# Fitting a nanobody to glutaredoxin 2

A surface that mixes oily and charged groups poses a chemical problem: a binder must cover the hydrocarbon without cutting the charges off from water or a partner. This site on glutaredoxin 2 from Thermotogae is such a surface, with leucines and aromatic rings lying near lysine, arginine and glutamate. The binder is a 124-residue nanobody. All structures and effects on binding described here come from prediction, not from laboratory tests.

The target sequence: MKAFYFKNKSCSVCKAFFPKFLEICYEYNIPYEIVEVTENQEKSAQLLVFTVPTIIFLDEEGKEVKRFAQYFGTNEIRNFLDRYFTILDQKSGRR

The starting nanobody: QVQLVESGGGLVQPGGSLRLSCAASGFTISNYIVAWFRQAPGKEREGVSWLSASGSKRTYVDSVKDRFTISRHNANNTVYLQMNMLKPEDTAIYYCAAVQDLGGDEVGEVEKYWGQGTQVTVSS

Structure prediction before any mutation:
């Protein structure tokens, strides 16, 4: 799994939430990329990112399996990740 | 076949108005996040406006705020962009887009769709 964190310089919510995003990525051992949307307009457009903060999770095949783009908190993200990794462990039958 | 098809673009004088339409087929737009993007000559594609899947929140890039209005009409499976007080800087190809909003902790592939674009030219 890989995560994107989309932000811009003027986004106070992005600044406040960023440490929580990093904590979650550390807890779940998820590699991440930070995208400054004003400096990466085409990449943001190709991923259909039009607000910040936006978090996108890709599976190991690079397919988008979740995004959080509006009102969201750490509980919603953790609940999704718990379910995702539970489903993944059931499919693989190993850890 | 899943499609988004934009229409309503054209040539307009500065200060004029246009209404862009984005007709969806092969899926129901009512449960999707919908957005308009634009690409001016020699520039990267940028977000213009966005409407939440619930329809409760709208967002606009600062340069079009109070001039553009995004809306969704579920009965017609269509998204609109009303563009007022048009400026030469608004000249671009306008693209409609939709992205699936998976609720809660639901896991699955997020479906994303783009339209082909419609040209808007504001004469300078």
């Amino acid at each position: 799994m890989k995560a994107f964190y989309f932000k811009n310089k003027s986004c106070s919510v992005c600044k406040a939430f960023f440490p929580k995003f990093l904590e979650i990525c550390y807890e779940y051992n998820i590699p991440y990329e930070i995208v400054e949307v004003t400096e990466n307009q085409e990449k943001s457009a190709q991923l259909l990112v039009f607000t910040v903060p936006t978090i996108i999770f890709l599976d190991e095949e690079g397919k988008e399996v979740k995004r959080f783009a509006q009102y969201f908190g750490t509980n919603e993200i953790r609940n999704f990740l718990d379910r995702y990794f539970t489903i993944l462990d059931q499919k693989s039958g190993r850890r | 076949q899943v499609q988004l098809v934009e229409s309503g673009g054209g040539l307009v004088q500065p200060g004029g108005s246009l209404r862009l339409s984005c007709a969806a087929s092969g899926f129901t737009i009512s449960n999707y996040i919908v957005a308009w993007f634009r690409q001016a000559p020699g520039k990267e594609r940028e977000g213009v406006s966005w409407l939440s899947a619930s329809g409760s929140k709208r967002t606009y890039v600062d340069s079009v705020k109070d001039r553009f209005t995004i809306s969704r009409h579920n009965a017609n499976n269509t998204v609109y962009l009303q563009m007022n007080m048009l400026k030469p800087e608004d000249t671009a190809i306008y693209y409609c887009a939709a992205v699936q909003d998976l609720g809660g902790d639901e896991v699955g592939e997020v479906e994303k769709y783009w339209g082909q674009g419609t040209q808007v030219t504001v004469s300078s």

Numbering runs sequentially along each chain, without an antibody scheme. The nanobody's framework and CDR2 loop cover the target's A45, L48, F50 and T51, while its long CDR3 loop follows the target's E64 to R67 and reaches a helix spanning N79 to I87. Each mutant is built on the running best and compared with it.

## The base of CDR3 and its neighbours

The first mutant is A97→G, at a binder alanine that only grazes the target's L48. In this variant the bond with the target is predicted to be stronger, and it becomes the running best. The glycine still grazes L48, while the binder's W114 gains contact with the target's Q46 and its E44 loses hydrogen bonds to the target's backbone. Removing the methyl may let the nanobody settle differently, though the contacts don't clearly explain the gain.

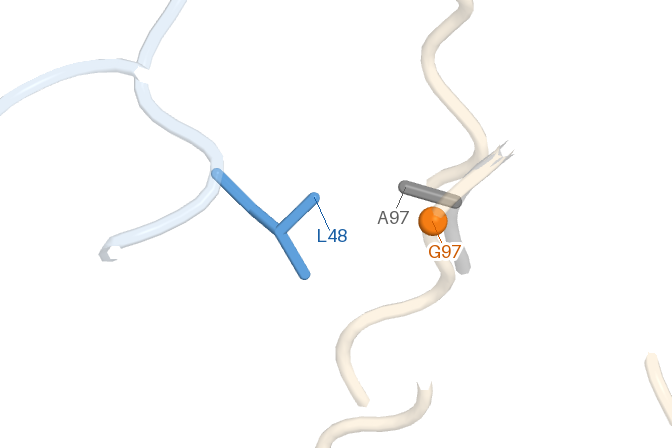
A97→G beside the target's L48, with the old side chain gray, the new one orange and target residues blue. In every panel, a dashed line is a polar contact in that particular model; a bond that most other predictions lack is treated as absent in the text.

Next come V99→H, K112→F and Y113→M. The binder's V99 rests against the target's L48 and R67, K112 touches L48 and forms a salt bridge with E64 despite the nearby R67, and Y113 skims L48. Predicted binding worsens sharply, and the model cannot place the nanobody with confidence. Making a greasy contact polar and removing a salt bridge are both plausible causes.

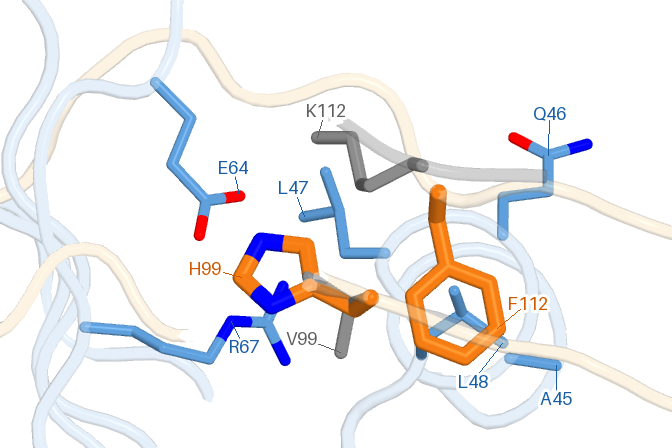
K112→F and V99→H laid onto the earlier pose, near the target's L48, E64 and R67.

K57→L, G104→L and V107→A span CDR2 and CDR3. The binder's K57 lies on the target's Y71, G104 hydrogen-bonds through its backbone to K66, and V107 sits against F80, R83, Y84 and I87. Introducing the trio lowers predicted affinity. L57 touches the target's Q70 and Y71, L104 trades the K66 bond for contact with F80, and A107 merely brushes I87. The lost bond and the uncovered helix could each contribute.

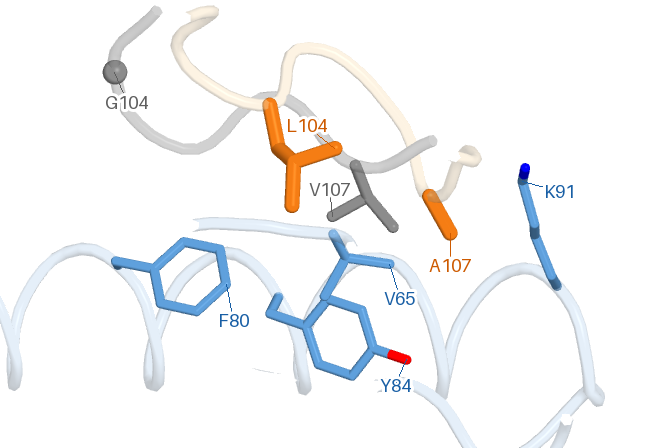
V107→A and G104→L, with the old binder laid onto the new pose, near the target's V65, F80 and Y84.

G97→S, A98→V and L102→Q alter binder residues with only faint contacts, the first two with the target's L48 and the third with V65 and K66. The model reports greatly impaired binding and finds no reliable arrangement of the pair. Added bulk at the base of CDR3 may disturb the loop, but no single mutation can be blamed.

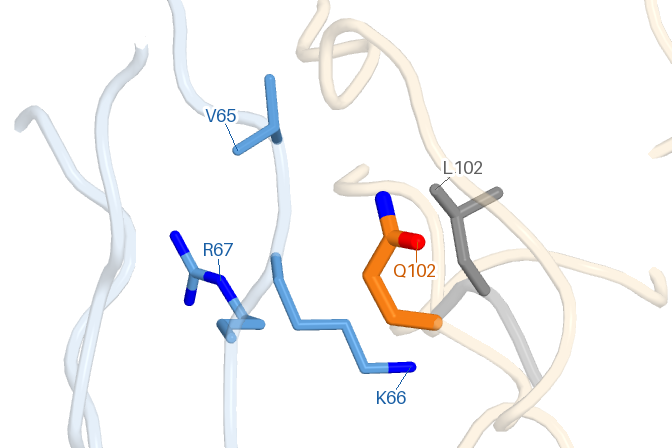
L102→Q near the target's V65, K66 and R67.

## Along the target's strand

Another mutant combines T59→S, G103→R and E109→D. The binder's T59 touches the target's F50 and hydrogen-bonds to Q70, G103 grazes K66, and E109 leans on K63. In this variant the modelled bond is about as strong as in the running best, which stays. S59 keeps F50 but loses the hydrogen bond, R103 still just reaches K66, and D109 approaches the like charge of the target's D59. Either these changes matter little or they offset one another.

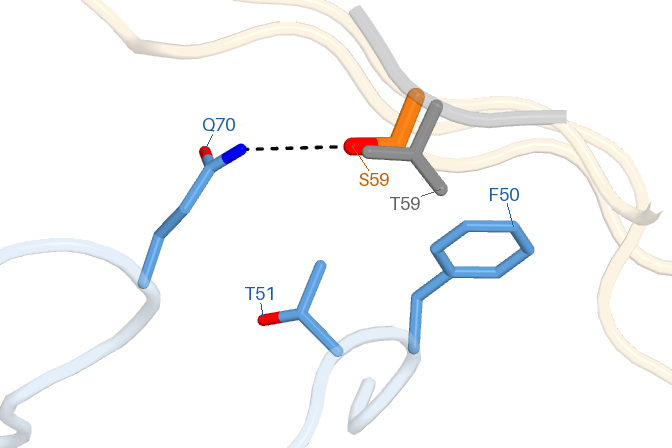
T59→S beside the target's F50, T51 and Q70.

V110→A trims a binder residue that pairs backbone to backbone with the target's E64 and nestles against E64 and V65. The predicted consequence is poorer binding. Alanine keeps the hydrogen bond but no longer reaches V65, suggesting that valine's branched hydrocarbon adds something the backbone alone cannot.

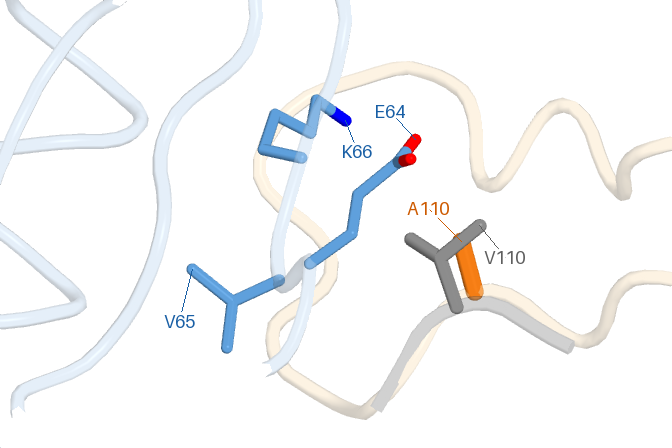
V110→A beside the target's E64, V65 and K66.

## The helix face and the loop that covers it

V107→F enlarges the binder side chain facing the target's F80, R83, Y84 and I87. Introducing it raises predicted affinity, and this mutant becomes the running best. The ring meets the same residues, while the binder's G108 gains a backbone hydrogen bond with the target's V65 and its E109 a salt bridge with K63. A broad, flat side chain probably fills this largely hydrophobic patch better, setting the adjoining loop against the strand.

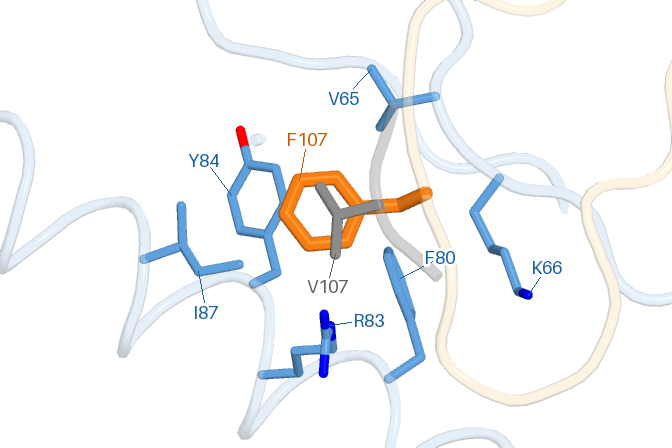
V107→F among the target's F80, R83, Y84 and I87.

G97→A, L102→Y and F107→Y follow. The binder's G97 skims the target's L48, L102 skims V65 and K66, and F107 covers the helix. The model finds binding essentially unaltered, so none is kept. A97 presses on L48, Y102 makes a backbone hydrogen bond to K66, and Y107 extends to V65 and K66, but the binder's R45 and E109 lose salt bridges to the target's E42 and K63. Tyrosine seems acceptable at 107, although gains here may mask losses.

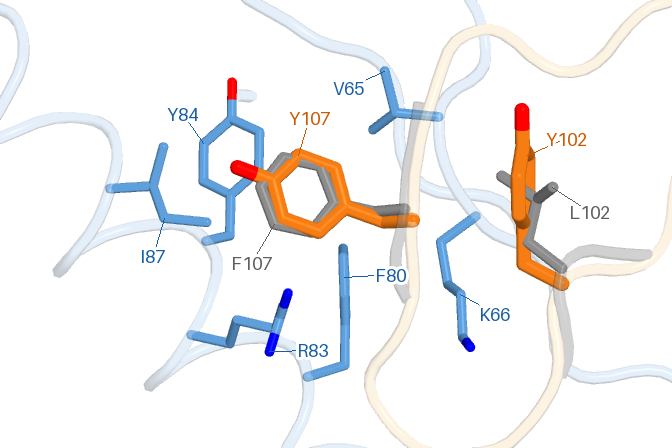
F107→Y and L102→Y near the target's V65, K66, F80 and Y84.

E106→D shortens a binder acid whose backbone hydrogen-bonds to the target's K66. In this variant the predicted bond is about as strong as before, and the running best stands. Aspartate keeps the hydrogen bond and adds a salt bridge to the target's R83, but the binder's D105 slips off R83 and its E109 loses packing against K63. The new charge pair may simply replace what is lost.

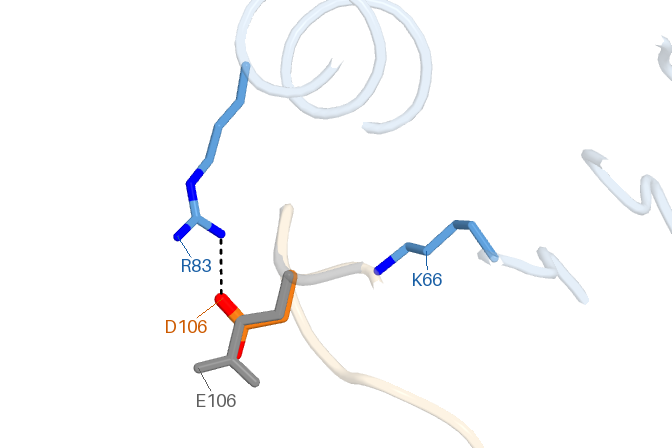
E106→D with the target's K66 and R83.

G104→W puts the largest side chain on a binder glycine whose backbone bonds to the target's K66. Computed binding worsens. Tryptophan loses that bond and only brushes K66 and N79, while the binder's D105 comes away from N79 and R83. Leucine here also lost the bond, so this bend probably needs glycine's small size or backbone freedom.

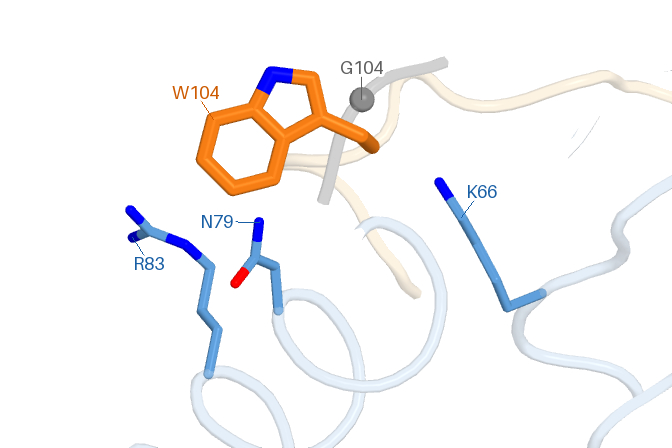
G104→W near the target's K66, N79 and R83.

## The base and tip of CDR3

G97→D, A98→R and G103→I replace small binder residues. The first two lie lightly against the target's L48, and G103 now has a backbone hydrogen bond to K66. Introducing them cuts predicted affinity steeply, leaving no trustworthy pose. Charges beside a leucine could be costly, as could a branched residue in the bend, and this mutant cannot separate the two.

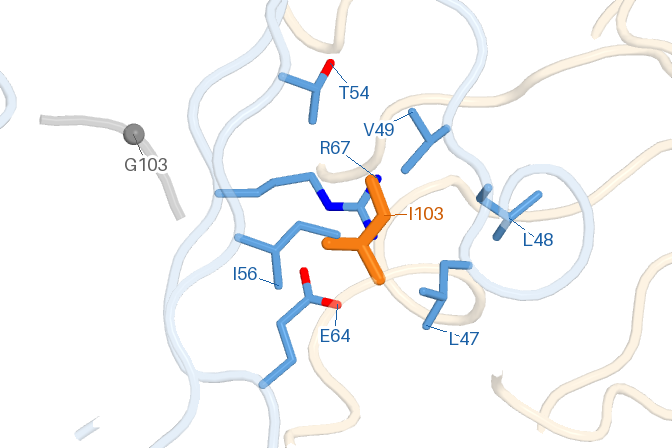
G103→I laid onto the earlier pose, with target residues including L48, E64 and R67.

## Where the helix meets the strand

F107→I exchanges the binder's ring on the target's F80, R83, Y84 and I87 for a branched aliphatic group. The model reports impaired binding. Isoleucine touches the same residues, yet the binder's G108 loses its backbone bond to the target's V65. Being hydrophobic is apparently not enough, and the ring's shape may be what positions the neighbouring backbone.

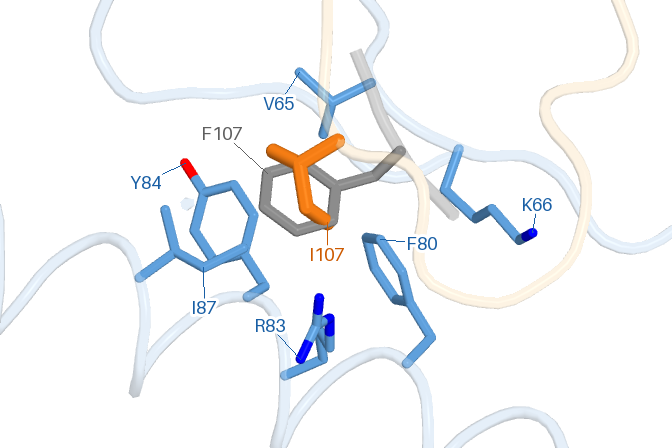
F107→I among the target's F80, R83, Y84 and I87.

E109→P removes a binder glutamate that rests on the target's K63 and forms a salt bridge with it. The modelled bond is about as strong as in the running best, which is retained. Proline only grazes the target's E64. The salt bridge may be worth little, as is common for charge pairs exposed to water.

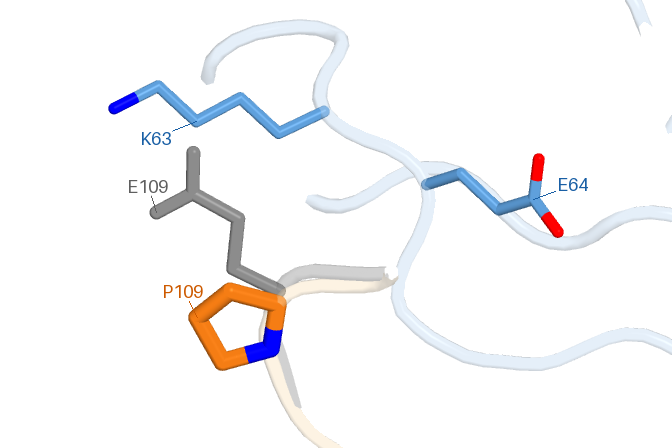
E109→P near the target's K63 and E64.

L102→Y, E106→D and E109→P now appear together. The binder's L102 skims the target's V65 and K66, E106 bonds through its backbone to K66, and E109 pairs with K63. Predicted binding improves, and all three pass into the new running best. Y102 adds a backbone bond to K66, D106 keeps its own and pairs with R83, and P109 lightly touches E64. The latter two changed little singly and tyrosine is never tried alone, so the gain belongs to the combination, perhaps through a better-organized loop.

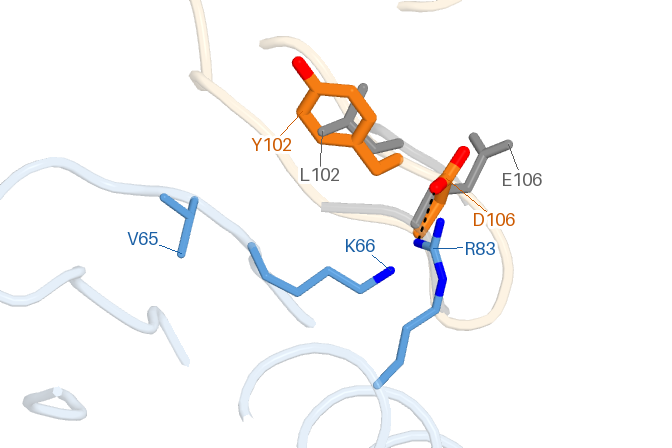
E106→D and L102→Y beside the target's V65, K66 and R83.

K57→A, G103→L and G108→L make up the next mutant. The binder's K57 brushes the target's Q70 and Y71, G103 brushes K66, and G108 pairs with the backbone of V65. Introducing these greatly reduces predicted affinity. A57 skims Q70 and L103 settles on V65, but L108 loses the backbone pairing. The binder's Y102 and G104 also lose their bonds to K66, and its T59 the one to Q70. The leucines may push the loop out of register, though neither is tested alone.

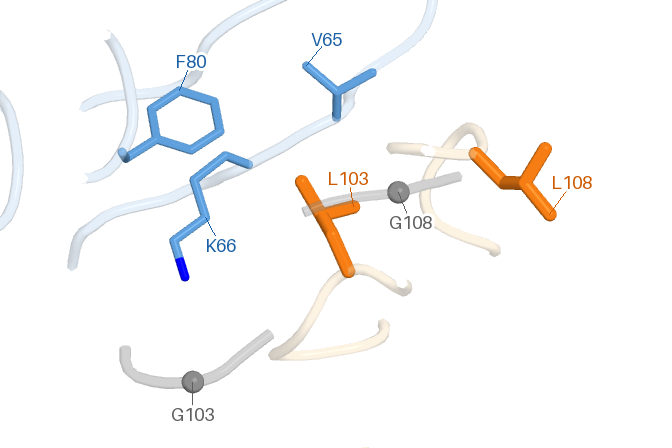
G108→L and G103→L near the target's V65, K66 and F80.

## CDR1

N31→T changes a binder residue with no lasting target contact. The model finds binding much the same, and the mutation is not kept. Threonine makes no steady contact either, as expected for a position outside the interface.

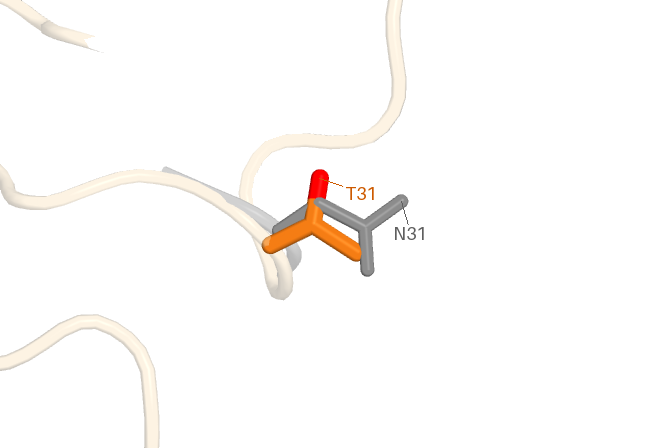
N31→T, with no target residue close enough to draw.

## CDR3 across the site

F107→V restores the binder's original residue where the ring now spans the target's V65, K66, F80, R83, Y84 and I87. In this variant the predicted bond is far weaker. Valine holds only F80 and R83, and the binder's Y102, G108 and V110 all lose backbone bonds to the strand. New contacts from its G103 and D105 do not compensate. The ring appears to anchor much of the loop.

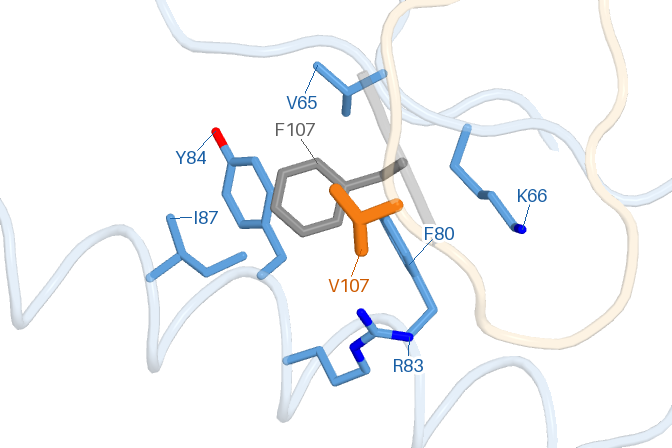
F107→V near the target's V65, F80, Y84 and I87.

V99→R places a long, charged side chain where the binder's valine lies against the target's L48 and R67. Predicted binding worsens drastically, and no dependable complex emerges. Arginine would probably crowd the leucine and repel R67. The earlier histidine mutant also fits a preference for something compact and nonpolar here.

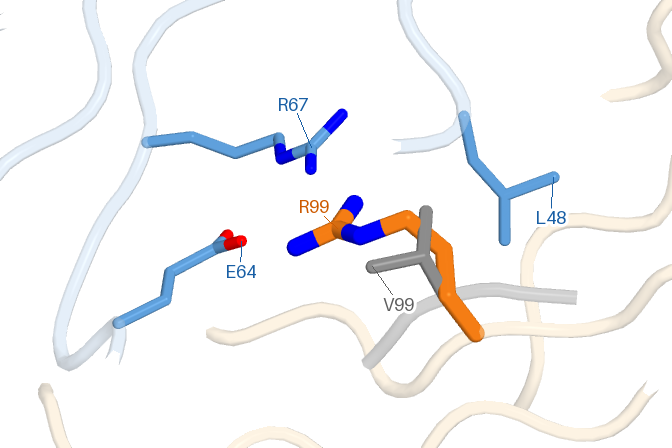
V99→R near the target's L48, E64 and R67.

G103→N adds a polar side chain to a binder glycine that grazes the target's K66. Introducing it lowers predicted affinity by a large margin, so the running best stands. Asparagine skims V65, the binder's Y102 and G104 lose their bonds to K66, and its D101 and D106 find new ones with the target's R67 and K91. The loop appears to rearrange. Arginine at 103 was tolerated in an earlier combination, so the cost probably depends on the side chain or the surrounding loop.

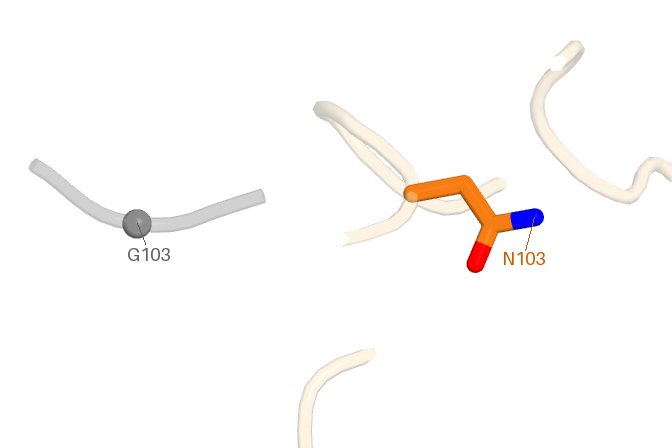
G103→N, with the old binder laid onto the new pose and no target residue close enough to draw.

## The interface as a whole

The best design carries A97→G, L102→Y, E106→D, V107→F and E109→P. It is predicted to bind far better than the starting nanobody, with moderate confidence in the modelled interface.

Its sequence: QVQLVESGGGLVQPGGSLRLSCAASGFTISNYIVAWFRQAPGKEREGVSWLSASGSKRTYVDSVKDRFTISRHNANNTVYLQMNMLKPEDTAIYYCGAVQDYGGDDFGPVEKYWGQGTQVTVSS

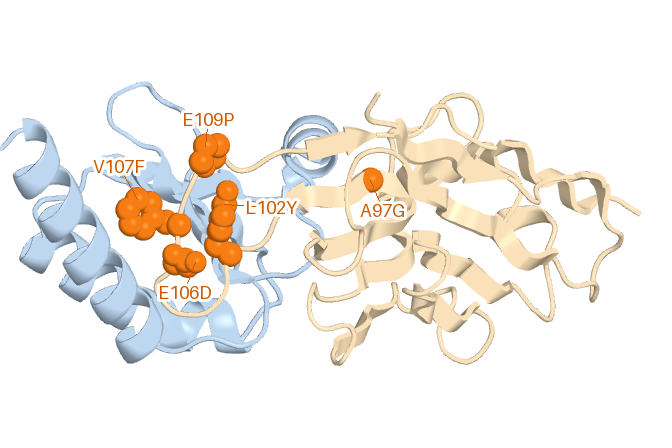
The final complex, with the target pale blue, the binder pale orange and side chains that differ from the start as orange spheres.

The predictions favor an aromatic ring at binder position 107, covering the target's F80, R83, Y84 and I87. Phenylalanine has the clearest support, while valine and isoleucine fall short. They also favor a loop whose backbone bonds to the target's E64, V65 and K66, with valine at 110, glycine at 104 and, less certainly, glycines at 103 and 108. Y102, D106 and P109 help as a set.

Around the target's L48, the predictions favor glycine at binder position 97 and a compact, nonpolar V99, with small residues the safer choice at 98. The binder's F37, W50 and W114 supply aromatic cover for the target's A45, L48 and F50, though they are never varied. What to avoid is bulk in the bends of CDR3, charge at 99, and reliance on an added salt bridge alone, which brings no clear predicted gain here.